# Fitting an antibody around a helical leucine on a phytase-like protein

A leucine on a target helix, met by both antibody chains, is the landmark of this site on a bacterial phytase-like domain-containing protein. A methionine lies about one turn along the same helix, and polar and charged residues flank the pair.

Target: MKFFKSVAPILITSPTSFPSGIAVKTSSGTYWIKDNKRFKLVSDRAEQSWSFTTVLAEDSALSNIKVVGKLGFRDGTLIKNIADSKIYLISNNKRRQIVDPDSFAKYGLDRNKLIEVSDLESNMHDIGDPL

Starting antibody Fv: VH: EVKLVESGGGLVKPGGSLKLSCAASGFNINDYIMSWVRQTADKRLEWVASIFPLGLIKYSGSVKGRFTISRDIARNILYLQMSSLRSEDTAMYYCARYENKEAYFDYWGQGTLVTVSA VL: DVVVTQTPLSLPVSLGDQASISCRSSQSLLFLNVKAPLEWYLQKPGQSPKLLIYKVSNRFSGVPDRFSGSGSGTDFTLKISRVEAEDLGVYYCFQSLRIPLTFGGGTKLEIK

The predicted pose of the binder on its target:
């Protein structure tokens, strides 16, 4: 039985379509693909929260795939606003401040998965009820 | 290639209303934090309002409740509806694009002048 | 609110001089592992502001290396090592860490 090595990602050079569920990174941004439509990530930090399989392409490769929406931080993401050290859970597309220290244990949240953000990045999401 | 062109400024009496427009080209306004920044005659700059890619809106305290920022994504136009205008609202109003990733204003329009006087 | 204070308000220079502009914030902008989003803009007469420096010390694309930014916490400085005629105008520092976003009052760099 031969040993197989992992193969480095290859650049897709001439695609006519992309599978639903991957992200495509170009010079203009990162786009999540769904049903031959695309959603633009609002920032690199928001992209970080999704763990997509990401492929590289030119912007021209996406010319026939309509931008139909935006993606912010994934629901379930913990963010820390570096301006005031407040921690939020992104829940139902809203930022919910964690005010009760027991919430980490109660909801099984992992402090090691905090994404540090500016006040502007935090304000990508509306305020929800605190935790 | 990125261009921002403001319009709709003019002379208005106190208590009046005015709607500013900012036509954007070379990029999609819903991809960036789009902002209004104003400059008074003494050259002071004041941030007025921003609309975020996901639609959240923030206003400075000086205009909250009187001004409404909005956008028409299909036409790529940013708006500022100004109501209950006061003499201190007299300024050059700039439309500005905020680069979300690197955190700076990278493109500004030429401005449109709003004068509020009796 | 973060108040940002610039000094001097007017800075007369001769061409070739070094110029230094100070910016002080009412609250610390430096925070754990992240450079402050503190920027410098230049507005020449009849023009809109243009970015010079972001994140305290990073020169924006096309900005000459005679411009340098420094500082941390509450105290920040823009230096121009050798002023040229194209550098004349009004300089603004700006913080974008905390809403409301705030500008300094401006410093006019002008010929003596």
């Amino acid at each position: 039985m031969k040993f197989f090595k992992s193969v480095a990602p290859i650049l897709i050079t001439s695609p006519t379509s992309f599978p639903s569920g991957i992200a495509v990174k170009t010079s203009s941004g990162t786009y999540w693909i769904k049903d031959n439509k695309r959603f633009k990530l609002v920032s690199d930090r928001a992209e970080q929260s999704w763990s997509f399989t990401t492929v590289l392409a030119e912007d021209s490769a996406l010319s026939n795939i309509k931008v139909v929406g935006k993606l912010g931080f994934r629901d379930g993401t913990l963010i820390k606003n570096i301006a005031d050290s407040k921690i939020y859970l992104i829940s139902n597309n809203k930022r919910r401040q964690i005010v009760d220290p027991d919430s980490f244990a109660k909801y099984g949240l992992d402090r090691n998965k905090l994404i540090e953000v500016s006040d502007l990045e935090s304000n990508m999401h509306d305020i929800g009820d605190p935790l | 290639e990125v261009k921002l062109v403001e319009s709709g400024g003019g002379l208005v009496k106190p208590g009046g209303s005015l709607k500013l427009s900012c036509a954007a080209s070379g990029f999609n306004i819903n991809d960036y934090i789009m902002s209004w920044v104003r400059q008074t005659a003494d050259k002071r700059l004041e941030w007025v309002a921003s609309i975020f890619p996901l639609g959240l809106i923030k206003y400075s305290g000086s205009v909250k409740g009187r001004f409404t920022i909005s956008r028409d994504i299909a036409r790529n136009i940013l708006y500022l509806q100004m109501s209950s205008l006061r003499s201190e609202d007299t300024a050059m109003y700039y439309c500005a694009r905020y680069e979300n990733k690197e955190a700076y204003f990278d493109y500004w329009g030429q401005g449109t002048l709003v004068t509020v006087s009796a | 609110d973060v108040v940002v204070t610039q000094t001097p308000l007017s800075l007369p220079v001769s061409l070739g001089d070094q110029a230094s502009i100070s910016c002080r914030s009412s609250q610390s902008l430096l925070f754990l592992n992240v450079k402050a989003p503190l920027e410098w803009y230049l507005q020449k007469p009849g023009q809109s502001p243009k970015l010079l420096i972001y994140k305290v010390s990073n020169r924006f694309s096309g900005v000459p290396d005679r411009f340098s930014g420094s500082g941390s916490g509450t105290d920040f400085t823009l230096k121009i090592s050798r002023v040229e005629a194209e550098d004349l105008g009004v300089y603004y520092c700006f913080q974008s860490l905390r809403i409301p976003l705030t500008f300094g009052g401006g410093t006019k760099l002008e010929i003596k």

All structures and outcomes here are computed, so statements about binding describe a predicted interface that no experiment has tested. H: and L: mark the binder's heavy and light chains, and residues without a prefix belong to the target. Numbering is sequential along each chain.

At the start, Leu120 touches H:Ile33, H:Phe52, H:Tyr98, L:Ile99 and L:Leu101. CDR-H2 covers Met124 and Val42, CDR-H3 reaches Asp44, and the CDR-L3 backbone hydrogen bonds to Asp119.

## CDR-H3 beside Val42 and Asp44

Isoleucine in place of H:Asn100 is predicted to be neutral. The asparagine hydrogen bonds to the Val42 backbone and rests against Met124. Isoleucine gives up that bond, keeps Met124 and adds packing against Leu120 and Glu121, while H:Asn30 gains a backbone hydrogen bond to Lys70. The gains and the loss seem to cancel, and the starting design remains the running best.

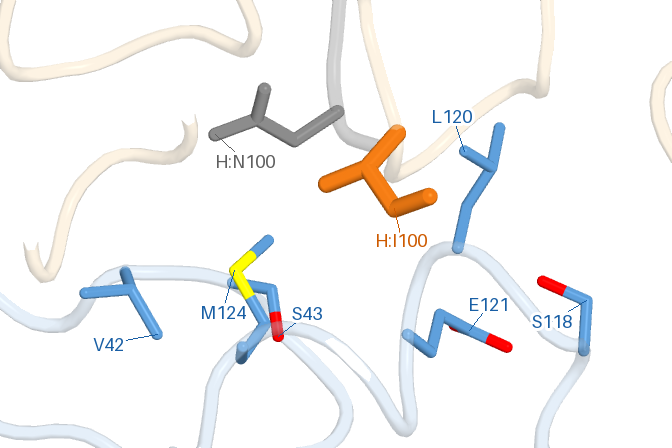
Isoleucine (orange) in place of H:Asn100 (gray), with target residues including Val42, Leu120, Glu121 and Met124 in blue. Each close-up shows one of several predicted models, with close polar atoms joined by dashes; the text goes by what most predictions agree on, which may be fewer bonds.

With lysine in place of H:Asn100, the modelled interaction gets much weaker. The variant cannot be placed reliably on the target, so there are no new contacts to compare with those to Val42 and Met124. Since isoleucine also lacks the Val42 bond, the likelier problem is lysine's length or charge next to a hydrophobic patch. Asparagine stays.

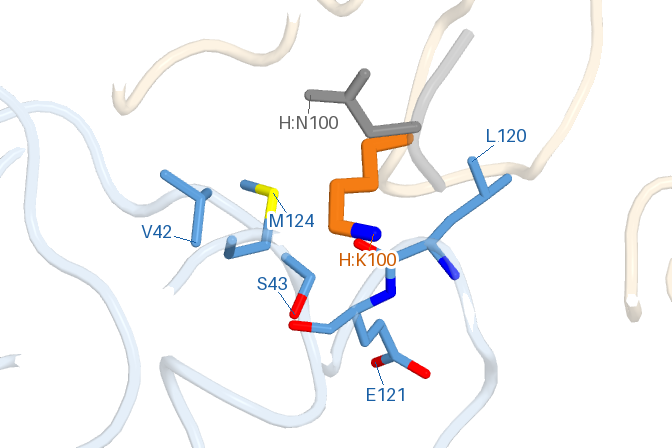
Lysine in place of H:Asn100, near Val42, Leu120, Glu121 and Met124.

Arginine in place of H:Lys101 is predicted to be advantageous and becomes the running best. Lysine forms a salt bridge with Asp44. Arginine still lies against Asp44 but trades the bridge for a hydrogen bond to the Ser27 backbone, and L:Arg98 picks up contact with Asp119. The longer reach and extra donors of a guanidinium group may suit this target loop.

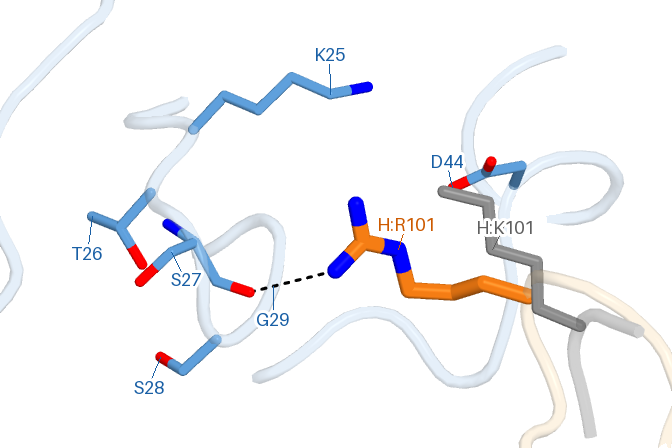
Arginine in place of H:Lys101, with Asp44 and the target stretch from Lys25 to Gly29.

Tryptophan in place of both H:Asn100 and L:Leu32 is predicted to be severely damaging, and the pair is dropped. The asparagine contacts Val42 and Met124, whereas the CDR-L1 leucine only grazes Glu116. Neither tryptophan has a trustworthy position. Crowding at H:100 would agree with the lysine result, but the two mutations cannot be separated.

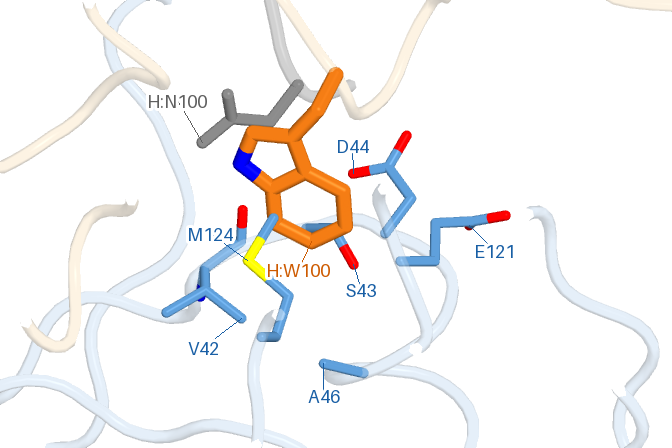
Tryptophan in place of H:Asn100, overlaid on the earlier design's pose near Val42, Asp44, Glu121 and Met124.

## The light chain along Ile82 and Asp119, and the heavy loops alongside

Methionine in place of L:Phe31, together with asparagine in place of L:Leu97, makes the antibody less likely to bind, by the model. Phenylalanine touches Lys80, Ile82 and Glu116, of which methionine keeps only Ile82. Asparagine preserves the backbone-to-backbone bond with Asp119 but loses leucine's packing against Ile82, Ala83 and Ser118. L:Ile99 also stops leaning on Asp119. Thinner hydrophobic cover probably explains the decline, and neither mutation is kept.

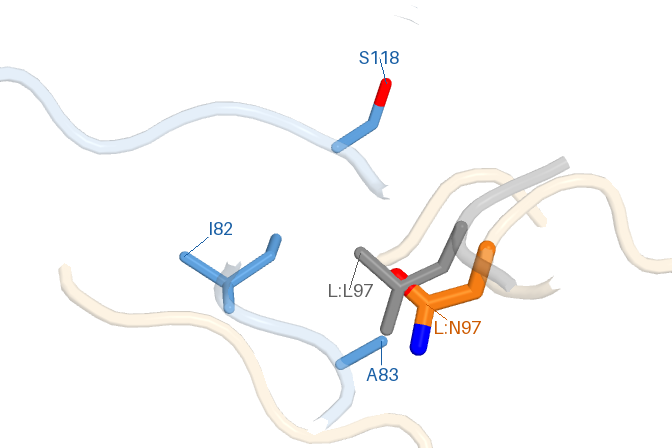
Asparagine in place of L:Leu97, beside Ile82, Ala83 and Ser118.

Arginine in place of L:Ile99 is predicted to be strongly deleterious. Isoleucine nestles against Asp119, Leu120 and Asn123 while its backbone bonds to Asp119; with arginine, no dependable complex emerges. A nearby aspartate can make a positive charge look attractive, but this position appears to need a compact nonpolar group against the helix. Isoleucine stays.

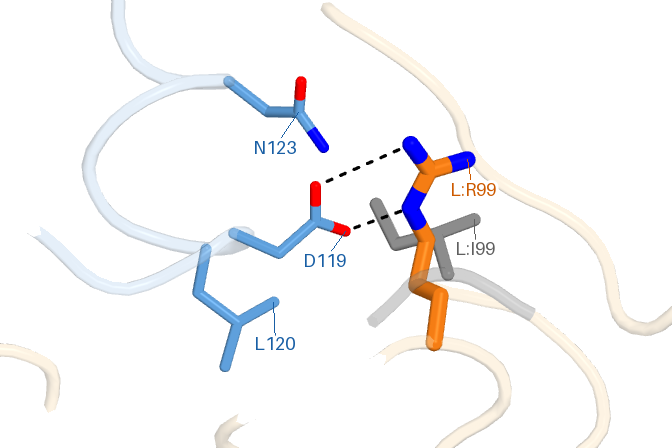
Arginine in place of L:Ile99, with Asp119, Leu120 and Asn123.

Another variant combines histidine in place of H:Arg101, glutamine in place of L:Leu97 and tyrosine in place of L:Ile99. The modelled interaction gets far weaker, and the running best stands. The original residues supply the Ser27 bond and packing against Ile82 and Leu120, but the new arrangement is too uncertain to interpret. Shorter reach, added polarity or added bulk could each contribute.

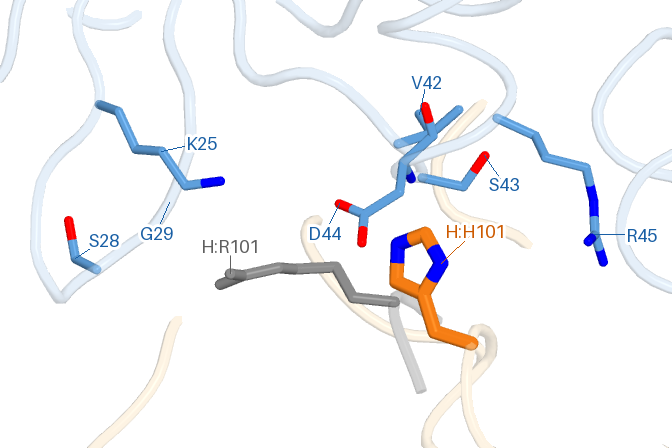
Histidine in place of H:Arg101, near Ser28, Gly29, Asp44 and Arg45.

Serine in place of H:Pro53, isoleucine in place of H:Arg101 and phenylalanine in place of L:Leu97 are together predicted to be highly damaging, and none is retained. Proline normally touches Lys70 and Met124, and leucine fits against Ile82, Ala83 and Ser118. Isoleucine's side chain cannot reproduce arginine's bond to Ser27, but without a credible bound structure the blame cannot be assigned.

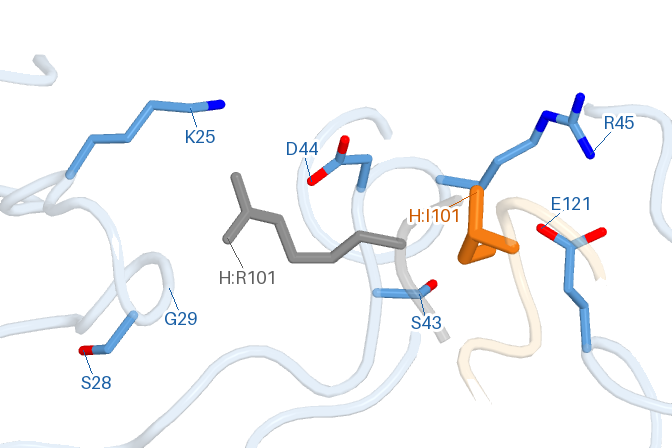
Isoleucine in place of H:Arg101, overlaid on the earlier design's pose near Ser28, Gly29 and Asp44.

With isoleucine in place of L:Leu101, the modelled interaction gets weaker, so leucine is kept. Both isomers touch Leu120, but nearby L:Ile99 loses its contact with Asn123. Moving the branch closer to the backbone may disturb how the loop sits on the helix.

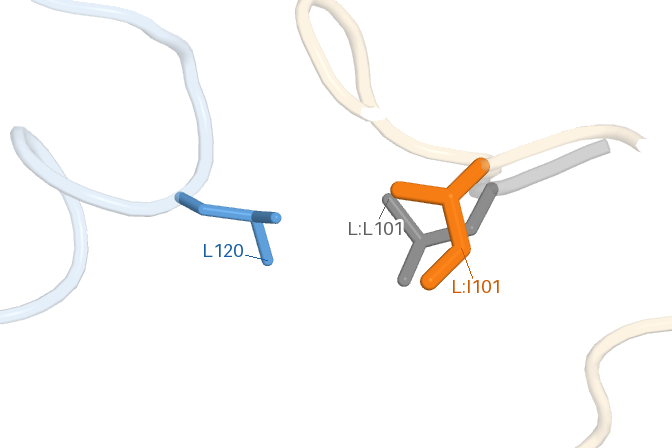
Isoleucine in place of L:Leu101, next to Leu120.

## CDR-H2 over Met124 and Lys70

Leucine in place of both H:Phe52 and H:Pro53 is predicted to be beneficial, giving a new running best. H:Leu52 keeps Asn123 and Met124 but lets go of Leu120. H:Leu53 retains Met124, reaches Val42 and exchanges proline's packing against Lys70 for a backbone hydrogen bond to it. Further along, H:Leu54 gains Met124 and H:Leu56 gains His125.

There are costs: H:Asp31 loses its salt bridges to Lys40 and Lys70, H:Asn30 no longer rests against Lys70, and framework H:Arg71 now sits near that like-charged lysine. Broader packing around Met124 and the new backbone bond plausibly outweigh these, though neither mutation can be credited alone.

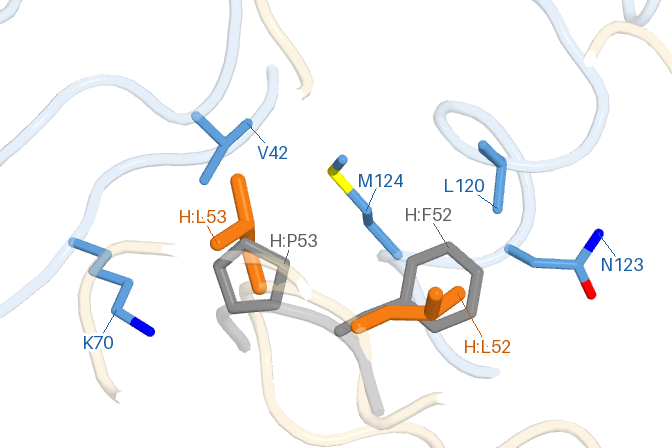
Leucines in place of H:Phe52 and H:Pro53, with Val42, Lys70, Leu120, Asn123 and Met124.

Threonine in place of H:Asn28, phenylalanine in place of H:Leu52 and lysine in place of H:Leu54 leave the antibody far less likely to bind, by the model. The variant has no well-defined placement and is discarded. H:Asn28 makes no lasting contact, and phenylalanine at H:52 is accommodated in earlier designs. Suspicion therefore falls, without proof, on the lysine, which puts a positive charge where leucine meets Val42, Met124 and the positive Lys70.

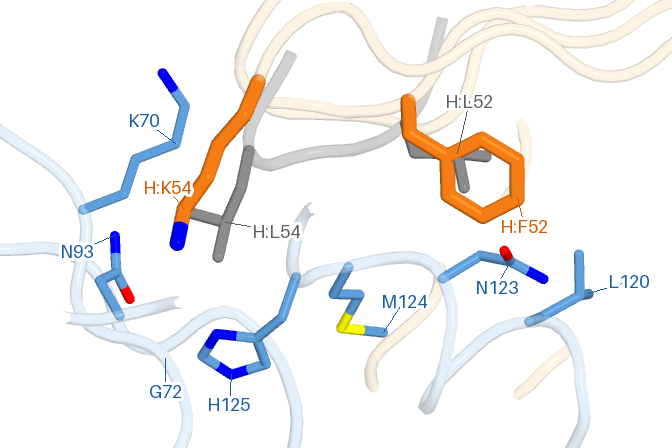
Lysine in place of H:Leu54 and phenylalanine in place of H:Leu52, near Lys70, Leu120, Met124 and His125.

Glycine in place of H:Leu53 with isoleucine in place of H:Leu54 is predicted to be very deleterious, so both leucines stay. Each contacts Val42, Lys70 and Met124, and their replacements yield no reliable complex. Glycine removes a side chain and loosens the backbone, while isoleucine changes the branching; either could spoil the loop's fit.

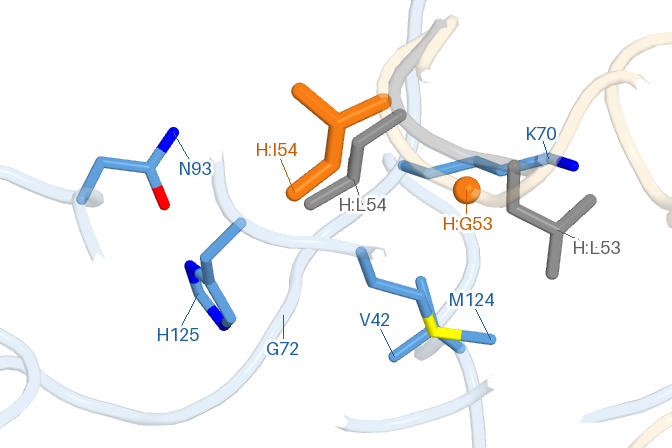
Glycine in place of H:Leu53 and isoleucine in place of H:Leu54, near Val42, Lys70, Met124 and His125.

## Loop positions in and around the contact surface

Glycine in place of H:Ala103 is predicted to be tolerated, with no clear gain. Neither residue makes a persistent target contact, which fits a methyl group that matters little to the interface. The running best keeps its alanine.

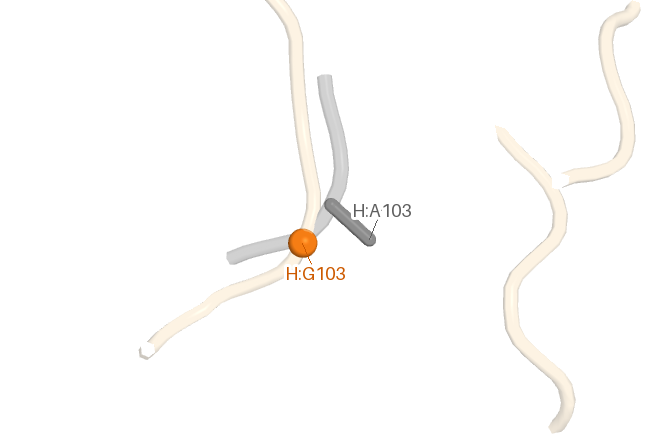
Glycine in place of H:Ala103, with no target residue close enough to be drawn.

With leucine in place of H:Ile57, glycine in place of L:Ser96 and isoleucine in place of L:Leu97, the modelled interaction gets stronger, and all three are carried forward. H:57 has no stable target contact before or after, and glycine gives up serine's faint touch on Leu120. L:Ile97 keeps Ile82 and the Asp119 backbone bond but loses Ser118.

Elsewhere, H:Ile33 and H:Leu52 close onto Leu120. Meanwhile H:Asp31 loses packing against Lys40, L:Ile99 loses packing against Asp119, and L:Arg98 loses a bond to the Ala83 backbone. The antibody may settle better around Leu120, but these mixed changes do not clearly explain the gain or single out a mutation.

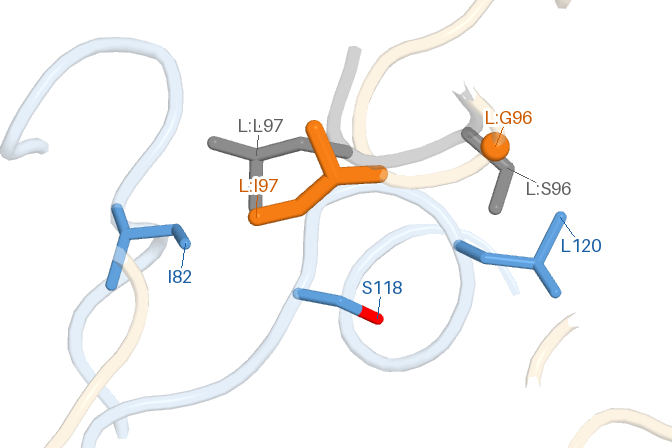
Isoleucine in place of L:Leu97 and glycine in place of L:Ser96, with Ile82, Ser118 and Leu120.

## The whole interface

That variant is the overall best, with a confidently modelled interface and predicted binding far better than at the start. It carries H:Leu52, H:Leu53, H:Leu57, H:Arg101, L:Gly96 and L:Ile97.

Final antibody Fv: VH: EVKLVESGGGLVKPGGSLKLSCAASGFNINDYIMSWVRQTADKRLEWVASILLLGLLKYSGSVKGRFTISRDIARNILYLQMSSLRSEDTAMYYCARYENREAYFDYWGQGTLVTVSA VL: DVVVTQTPLSLPVSLGDQASISCRSSQSLLFLNVKAPLEWYLQKPGQSPKLLIYKVSNRFSGVPDRFSGSGSGTDFTLKISRVEAEDLGVYYCFQGIRIPLTFGGGTKLEIK

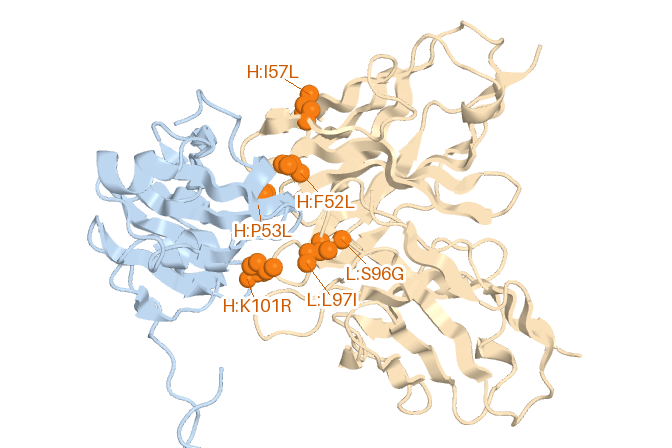
The final complex, with the target pale blue, the binder pale orange and side chains that differ from the start as orange spheres.

The predictions favor a mostly aliphatic cover for the target's hydrophobic residues: leucines at H:52 to H:54 over Met124 and Val42, and H:Ile33, H:Tyr98 and L:Ile99 around Leu120. Ile82 suits L:Phe31 paired with leucine or isoleucine at L:97. Hydrogen bonds frame this core, from the CDR-L3 backbone to Asp119 and from arginine at H:101 to the Ser27 backbone. H:100 accepts a modestly sized, uncharged residue, and L:101 prefers leucine to isoleucine.

The clearest things to avoid are long, positive side chains at H:100 and L:99. Combined variants also argue, less directly, against tryptophan at H:100, lysine at H:54, very small residues at H:53 and polar ones at L:97. The starting salt bridges appear expendable when packing and backbone hydrogen bonds take their place.